User: The target is a plant retrotransposon Copia-like N-terminal domain-containing protein.

Target sequence: MIEPSSPLYLHPSDNPGATITTCVFNGENYDMWEKAVKNALRAKNKLGIIDGTVNKPKGEDGNELNAWEACNSMIISWMFNVIDKSLHSSVAYALTAKDMWEDLKERYAVGNAPRVHQLRSEIVNLKQEGMTVAAYYAKRVFLG

Starting minibinder: SNAGKSPAQQEKDQRQHNKDLVELLKDGIIAFKMEIRRYKTAIRKIDNEHGISKYDQRALKKDKKKVQRELRGAQALLRLAQRLLKMYQALL

In silico complex, binder last:
Amino acid sequence: MIEPSSPLYLHPSDNPGATITTCVFNGENYDMWEKAVKNALRAKNKLGIIDGTVNKPKGEDGNELNAWEACNSMIISWMFNVIDKSLHSSVAYALTAKDMWEDLKERYAVGNAPRVHQLRSEIVNLKQEGMTVAAYYAKRVFLG
Amino acid sequence: SNAGKSPAQQEKDQRQHNKDLVELLKDGIIAFKMEIRRYKTAIRKIDNEHGISKYDQRALKKDKKKVQRELRGAQALLRLAQRLLKMYQALL
């Protein structure tokens, strides 16, 4: 018996074909996709399964284990439905929703790392400085 | 202009002008070498970025292409400035 307030409770309207967000992950929008999926799972009381606060039952209670397995499979299906098909093979080997989530986080979550941002800013500054040097030289040598 | 100047004064003025161009070219060569070094360092920094997302890899790849184009331009200007320097030094 799974209480409706439990993170392992699946509402009768929940189904693996559902689209839990309109934000489809395409490899370049992880930050927005992450927020959309987290919000959708929080609304369904399922966020704990991917954030590690609701773990796979270790006890002898088959009801609780079966409920967890159903939730895990449901979340995997929901995430597949909002990941571009070209990326499905890269996550197909995940055994749990948490593993799938952590794998995507590891590969894509550092899209705006401070180090990369600083390097890109340095490159913009280099182009401006180079244009200034080129213009000065052209004016003084070619135009008199 | 050379109007109203003796041939000797015209030659002196031209020599001074050539000396001024030599110094301008020397300064330009230093500036271009510095920009080339900065461009090469930026490319090395991009090449050394590991463990970053595919999004950031693509963005830096685009940035690298832009820097490589600027590097080629600076190298061409450096070669031109060096040839011009040698030419004007020979006129002194």

Advisor: Every structure and binding outcome here is a computed prediction, not a laboratory measurement.

User: The first trial is binder Leu77 to Ala, in helix 2. The leucine only grazes target Ala134 and Tyr137. What happens?

Advisor: The modelled interface deteriorates, so the starting design remains the incumbent. The variant cannot be placed reliably on the target. Leucine may support the binder's own fold.

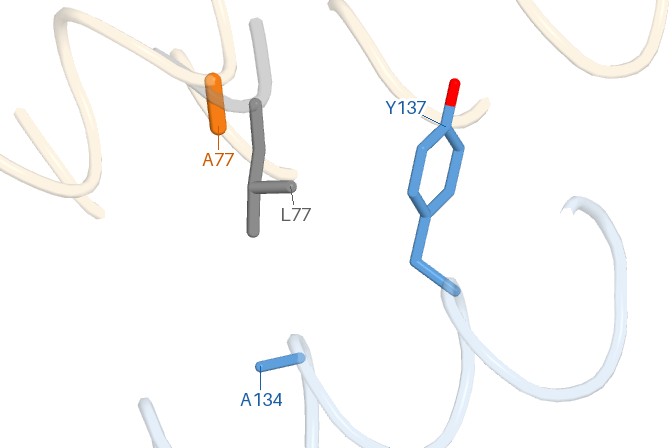
Leu77 to Ala near target Ala134 and Tyr137, with the old side chain gray, the new one orange and target residues blue. Here and below, any dashes link polar atoms that lie close in one sampled model; only those that persist from model to model count as bonds in the text.

User: What about binder Leu24 to Phe, in helix 1? The leucine rests against target Tyr136 and Arg140.

Advisor: It underperforms in silico, with no dependable binding geometry. The ring may be hard to accommodate in the present arrangement.

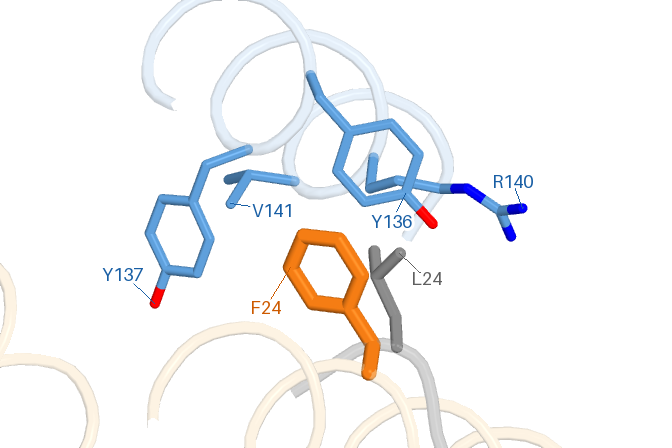
Leu24 to Phe near target Tyr136, Tyr137, Arg140 and Val141.

User: And binder Ala59 to Arg, in helix 2, where alanine touches target Arg120?

Advisor: Predicted affinity is about the same, and the incumbent stays. The placement is uncertain, so contacts cannot explain why a like charge is tolerated.

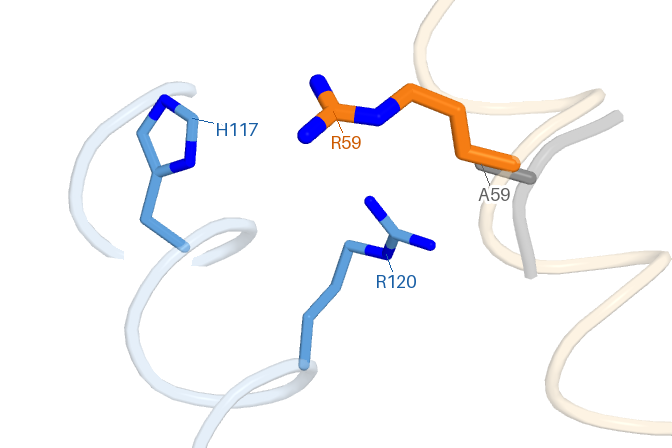
Ala59 to Arg near target His117 and Arg120.

User: Binder Asp63, in helix 2, forms a salt bridge with target Arg120 and touches Ile123. How does Asp63 to Gln fare?

Advisor: This substitution is expected to reduce affinity. Its contacts are unresolved, but neutral glutamine cannot keep the salt bridge, a likely cost.

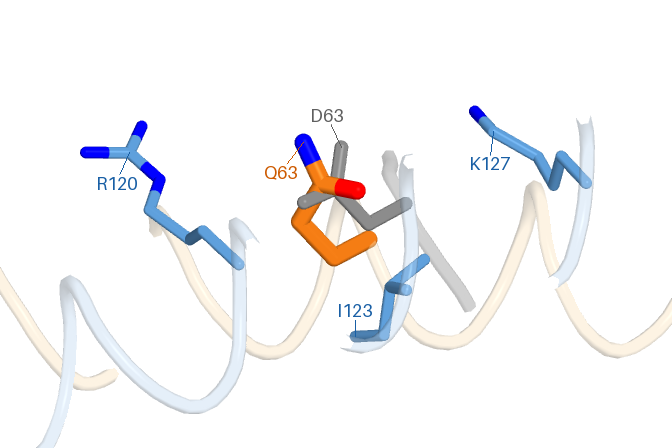
Asp63 to Gln near target Arg120, Ile123 and Lys127.

User: Back at the alanine touching target Arg120, what does binder Ala59 to Ile do?

Advisor: It ties in silico and is not kept. Isoleucine still meets target Arg120. Binder Ile46 gains target Leu119 while binder Leu60 loses Arg120, changes that may cancel.

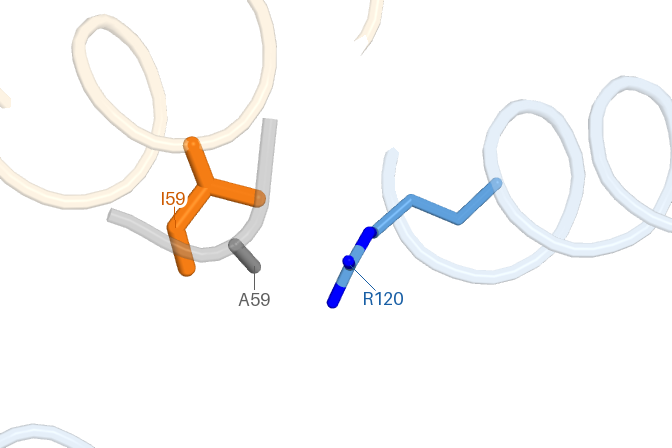
Ala59 to Ile near target Arg120.

User: What about binder Leu24 to Trp, against target Tyr136 and Arg140?

Advisor: That is computed to be unfavorable, and no clear complex emerges. As with phenylalanine, aromatic bulk may fit this version of the interface poorly.

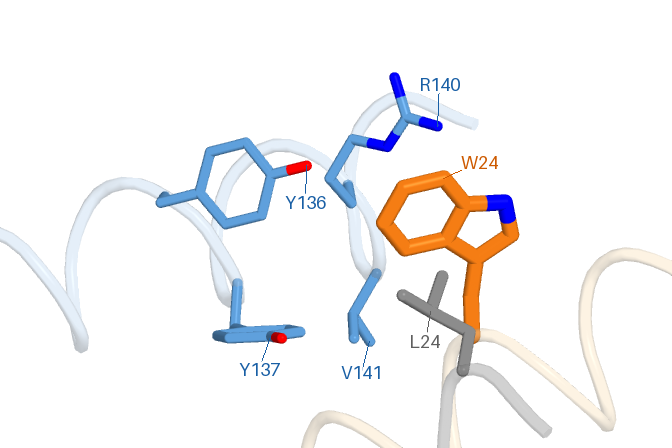
Leu24 to Trp near target Tyr136, Tyr137, Arg140 and Val141.

User: Binder Phe32, in helix 1, lies against target Val133 and Tyr137. What does Phe32 to Leu give?

Advisor: The variant underperforms in silico. Its position is uncertain, but leucine probably cannot replace the broad ring against this nonpolar patch.

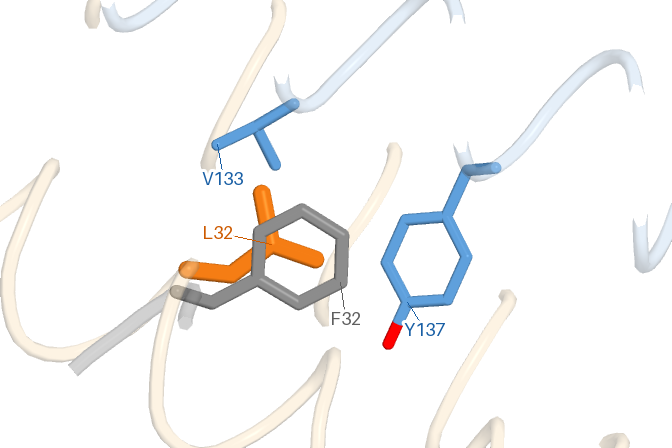
Phe32 to Leu near target Val133 and Tyr137.

User: And binder Ala42 to Arg, in helix 1? The alanine just brushes target Ile123 and Leu126.

Advisor: The modelled interface deteriorates, leaving no trustworthy arrangement. A long, charged side chain probably crowds these hydrophobic neighbors.

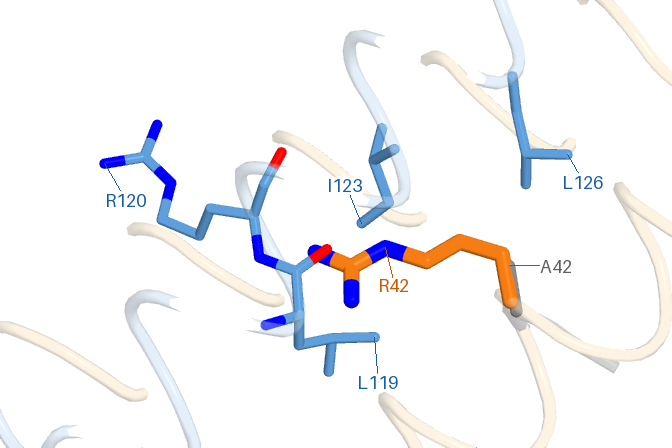
Ala42 to Arg, laid onto the earlier design's pose, near target Leu119, Arg120, Ile123 and Leu126.

User: Binder Lys45, in helix 1, touches target Leu119 and forms a salt bridge with Glu122. What about Lys45 to Glu?

Advisor: The charge reversal is expected to reduce affinity. The geometry is unresolved, but repulsion from target Glu122 is a plausible cause.

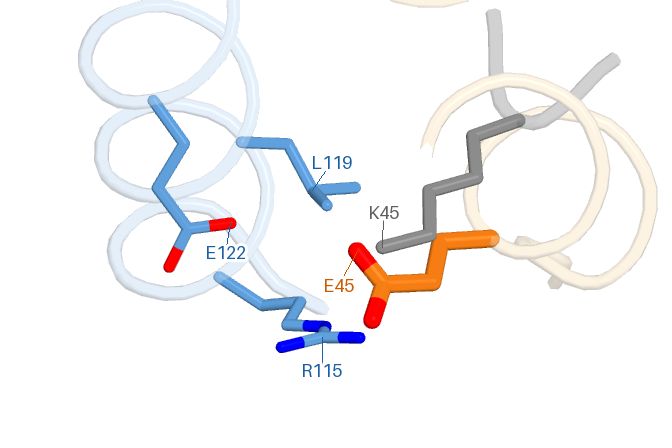
Lys45 to Glu near target Arg115, Leu119 and Glu122.

User: How does binder Leu80 to Val fare? This helix 2 leucine contacts target Phe142.

Advisor: It is computed to be unfavorable, without a reliable placement. Valine is shorter and less suited to helices, and either could matter.

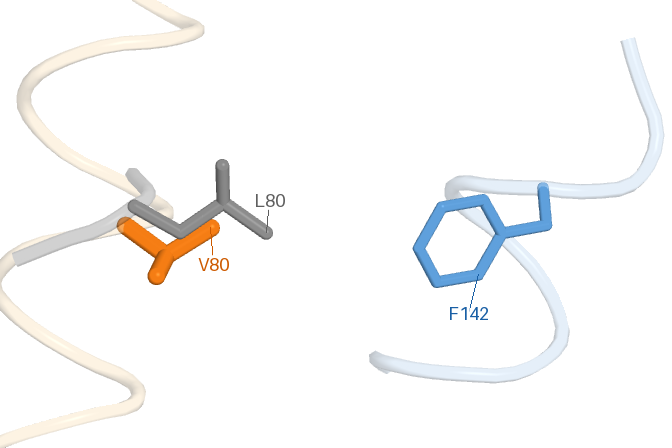
Leu80 to Val near target Phe142.

User: Binder Gly51, in the loop, has no steady target contact. What does Gly51 to Asp do?

Advisor: Predicted affinity holds level, so the starting design stays. Asp51 makes a backbone hydrogen bond with target Asn112, which apparently adds little.

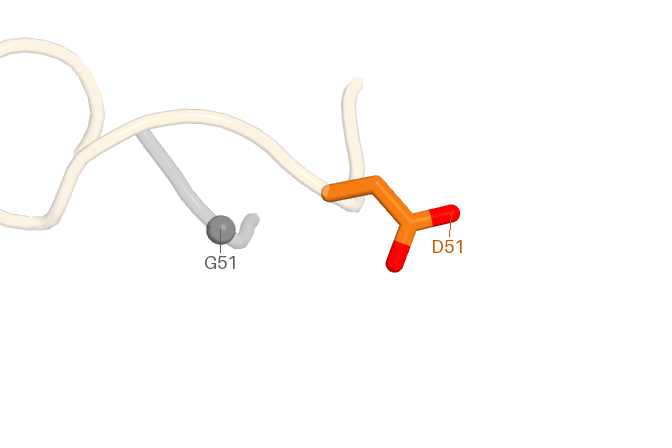
Gly51 to Asp, with no target residue close enough to draw.

User: Also in the loop, binder Glu49 lies along target Arg115 and forms a salt bridge with it. What about Glu49 to Met?

Advisor: The modelled interface improves, and this becomes the incumbent. Met49 contacts target Arg115, Val116 and Leu119, so nonpolar coverage seems worth more here than the charge pair. Backbone hydrogen bonds also link binder Gly28 to target Tyr137 and binder His50 to target Asn112. Meanwhile, binder Leu60 loses target Leu119, and binder Asp63 loses target Ile123.

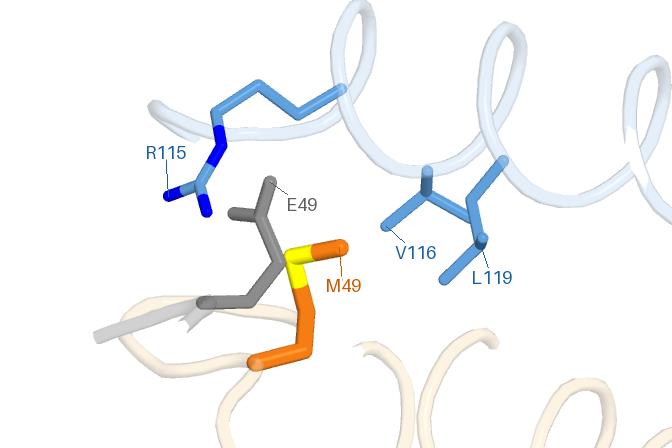
Glu49 to Met near target Arg115, Val116 and Leu119.

User: In this incumbent, binder Leu25 in helix 1 touches target Val141. How does Leu25 to Asn compare?

Advisor: It outperforms the incumbent in silico and is carried forward. Asn25 hydrogen bonds to target Tyr137, whose hydroxyl may suit a polar partner. Binder Ala81 and Leu84 gain target Tyr137 and Val141, respectively, while binder Gly28 loses its hydrogen bond and binder Phe32 and Leu77 leave target Phe142. That rearrangement may also contribute.

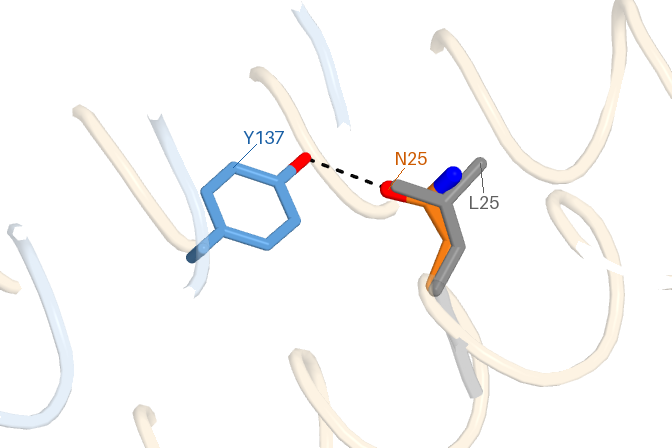
Leu25 to Asn near target Tyr137, with the old binder laid onto the new pose.

User: Binder Ala59 now only skims target Arg120. What does Ala59 to Asp give?

Advisor: The substitution is computed to be neutral, and alanine stays. Aspartate contacts target Arg120 and forms a salt bridge, perhaps redundant with that of binder Asp63.

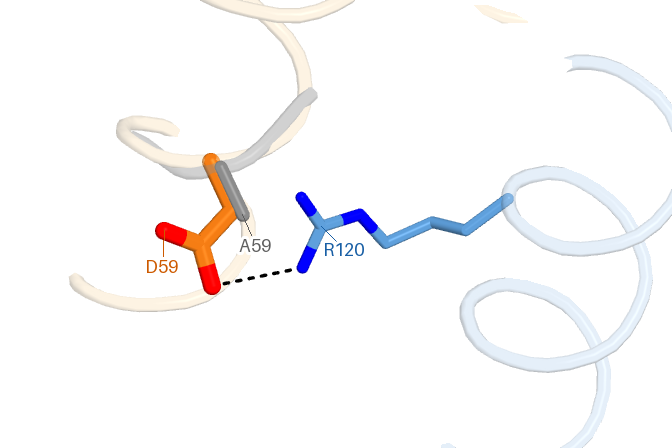
Ala59 to Asp near target Arg120, with the old binder laid onto the new pose.

User: Binder Leu24 now touches target Arg140 and Val141. How does Leu24 to Phe fare on this incumbent?

Advisor: Predicted affinity is essentially unchanged, so leucine stays. The ring meets target Tyr136, Tyr137 and Arg140. Binder Ala81 gains a backbone hydrogen bond with target Tyr137, while binder Glu70 loses target Lys127. The substitutions adopted since its earlier trial may help the interface accommodate the ring.

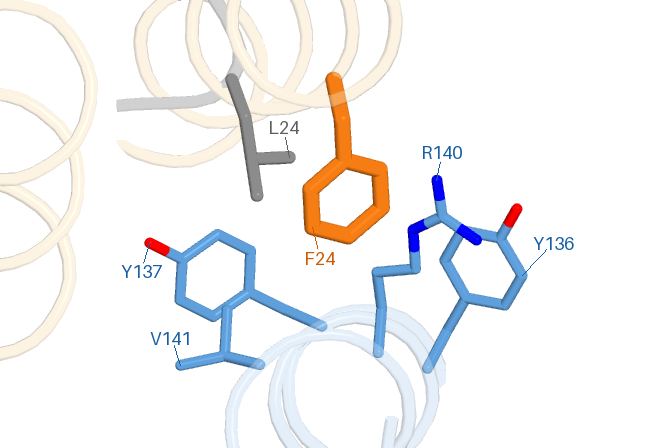
Leu24 to Phe near target Tyr136, Tyr137, Arg140 and Val141.

User: And binder Lys45 to Ala? The lysine still touches target Leu119 and pairs with Glu122.

Advisor: It matches the incumbent in silico and is not adopted. Alanine keeps the target Leu119 contact without the salt bridge. This suggests that glutamate's earlier penalty comes from its negative charge, although the backgrounds differ.

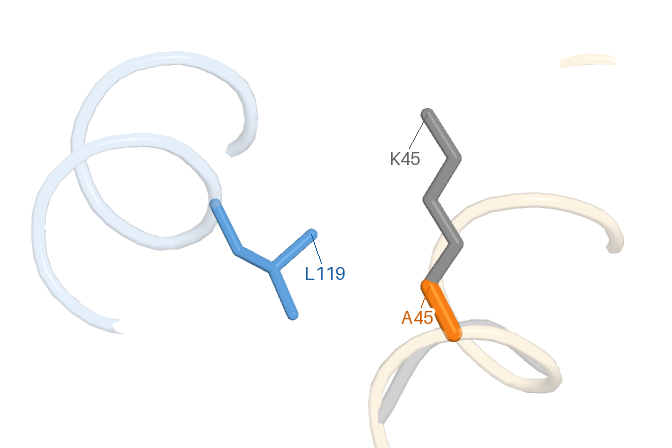
Lys45 to Ala near target Leu119, with the old binder laid onto the new pose.

User: Binder Glu35, in helix 1, makes only glancing contact with target Glu129 and Gly130. What about Glu35 to Phe?

Advisor: It is expected to enhance affinity and becomes the incumbent. Phe35 covers target Leu126, Glu129, Gly130 and Val133, probably burying nonpolar surface while removing repulsion from Glu129. Binder Ala59 gains target Arg120, while binder Leu24 and Phe32 lose target Val141 and Val133, respectively.

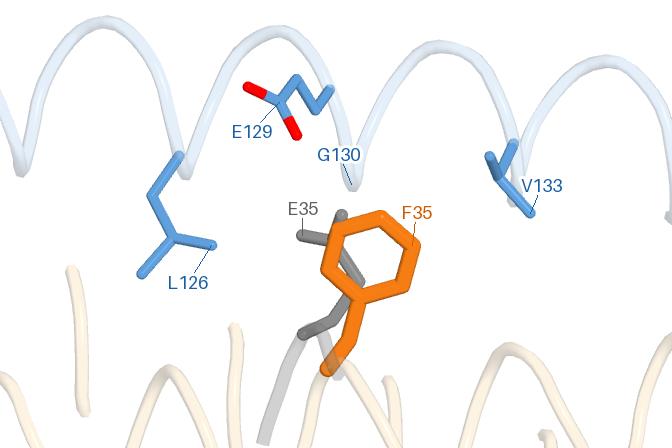
Glu35 to Phe near target Leu126, Glu129, Gly130 and Val133.

User: Which design is best overall?

Advisor: The one combining Leu25 to Asn, Glu35 to Phe and Glu49 to Met. It far outperforms the start in silico, and its interface is predicted with confidence.

Final sequence: SNAGKSPAQQEKDQRQHNKDLVELNKDGIIAFKMFIRRYKTAIRKIDNMHGISKYDQRALKKDKKKVQRELRGAQALLRLAQRLLKMYQALL

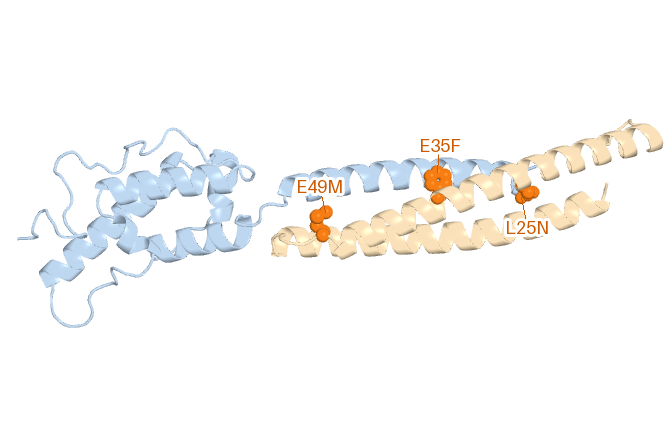
The final complex, with the target pale blue, the binder pale orange and side chains that differ from the start as orange spheres.

User: What does this target want from a binder?

Advisor: The predictions favor nonpolar coverage of its helical surface. That means methionine at binder position 49 against target Val116 and Leu119, an aromatic ring at binder 35 over target Leu126 and Val133, and another at binder 32 against target Tyr137. They also favor keeping binder Leu77 and Leu80. The preferred polar contacts are binder Asn25 with target Tyr137 and binder Asp63 with target Arg120.

Binder position 59 tolerates varied side chains, and position 45 accepts lysine or alanine. The predictions argue against glutamate at binder positions 35, 45 and 49, and against arginine at 42. Leucine suffices at binder 24, where aromatic rings are neutral at best.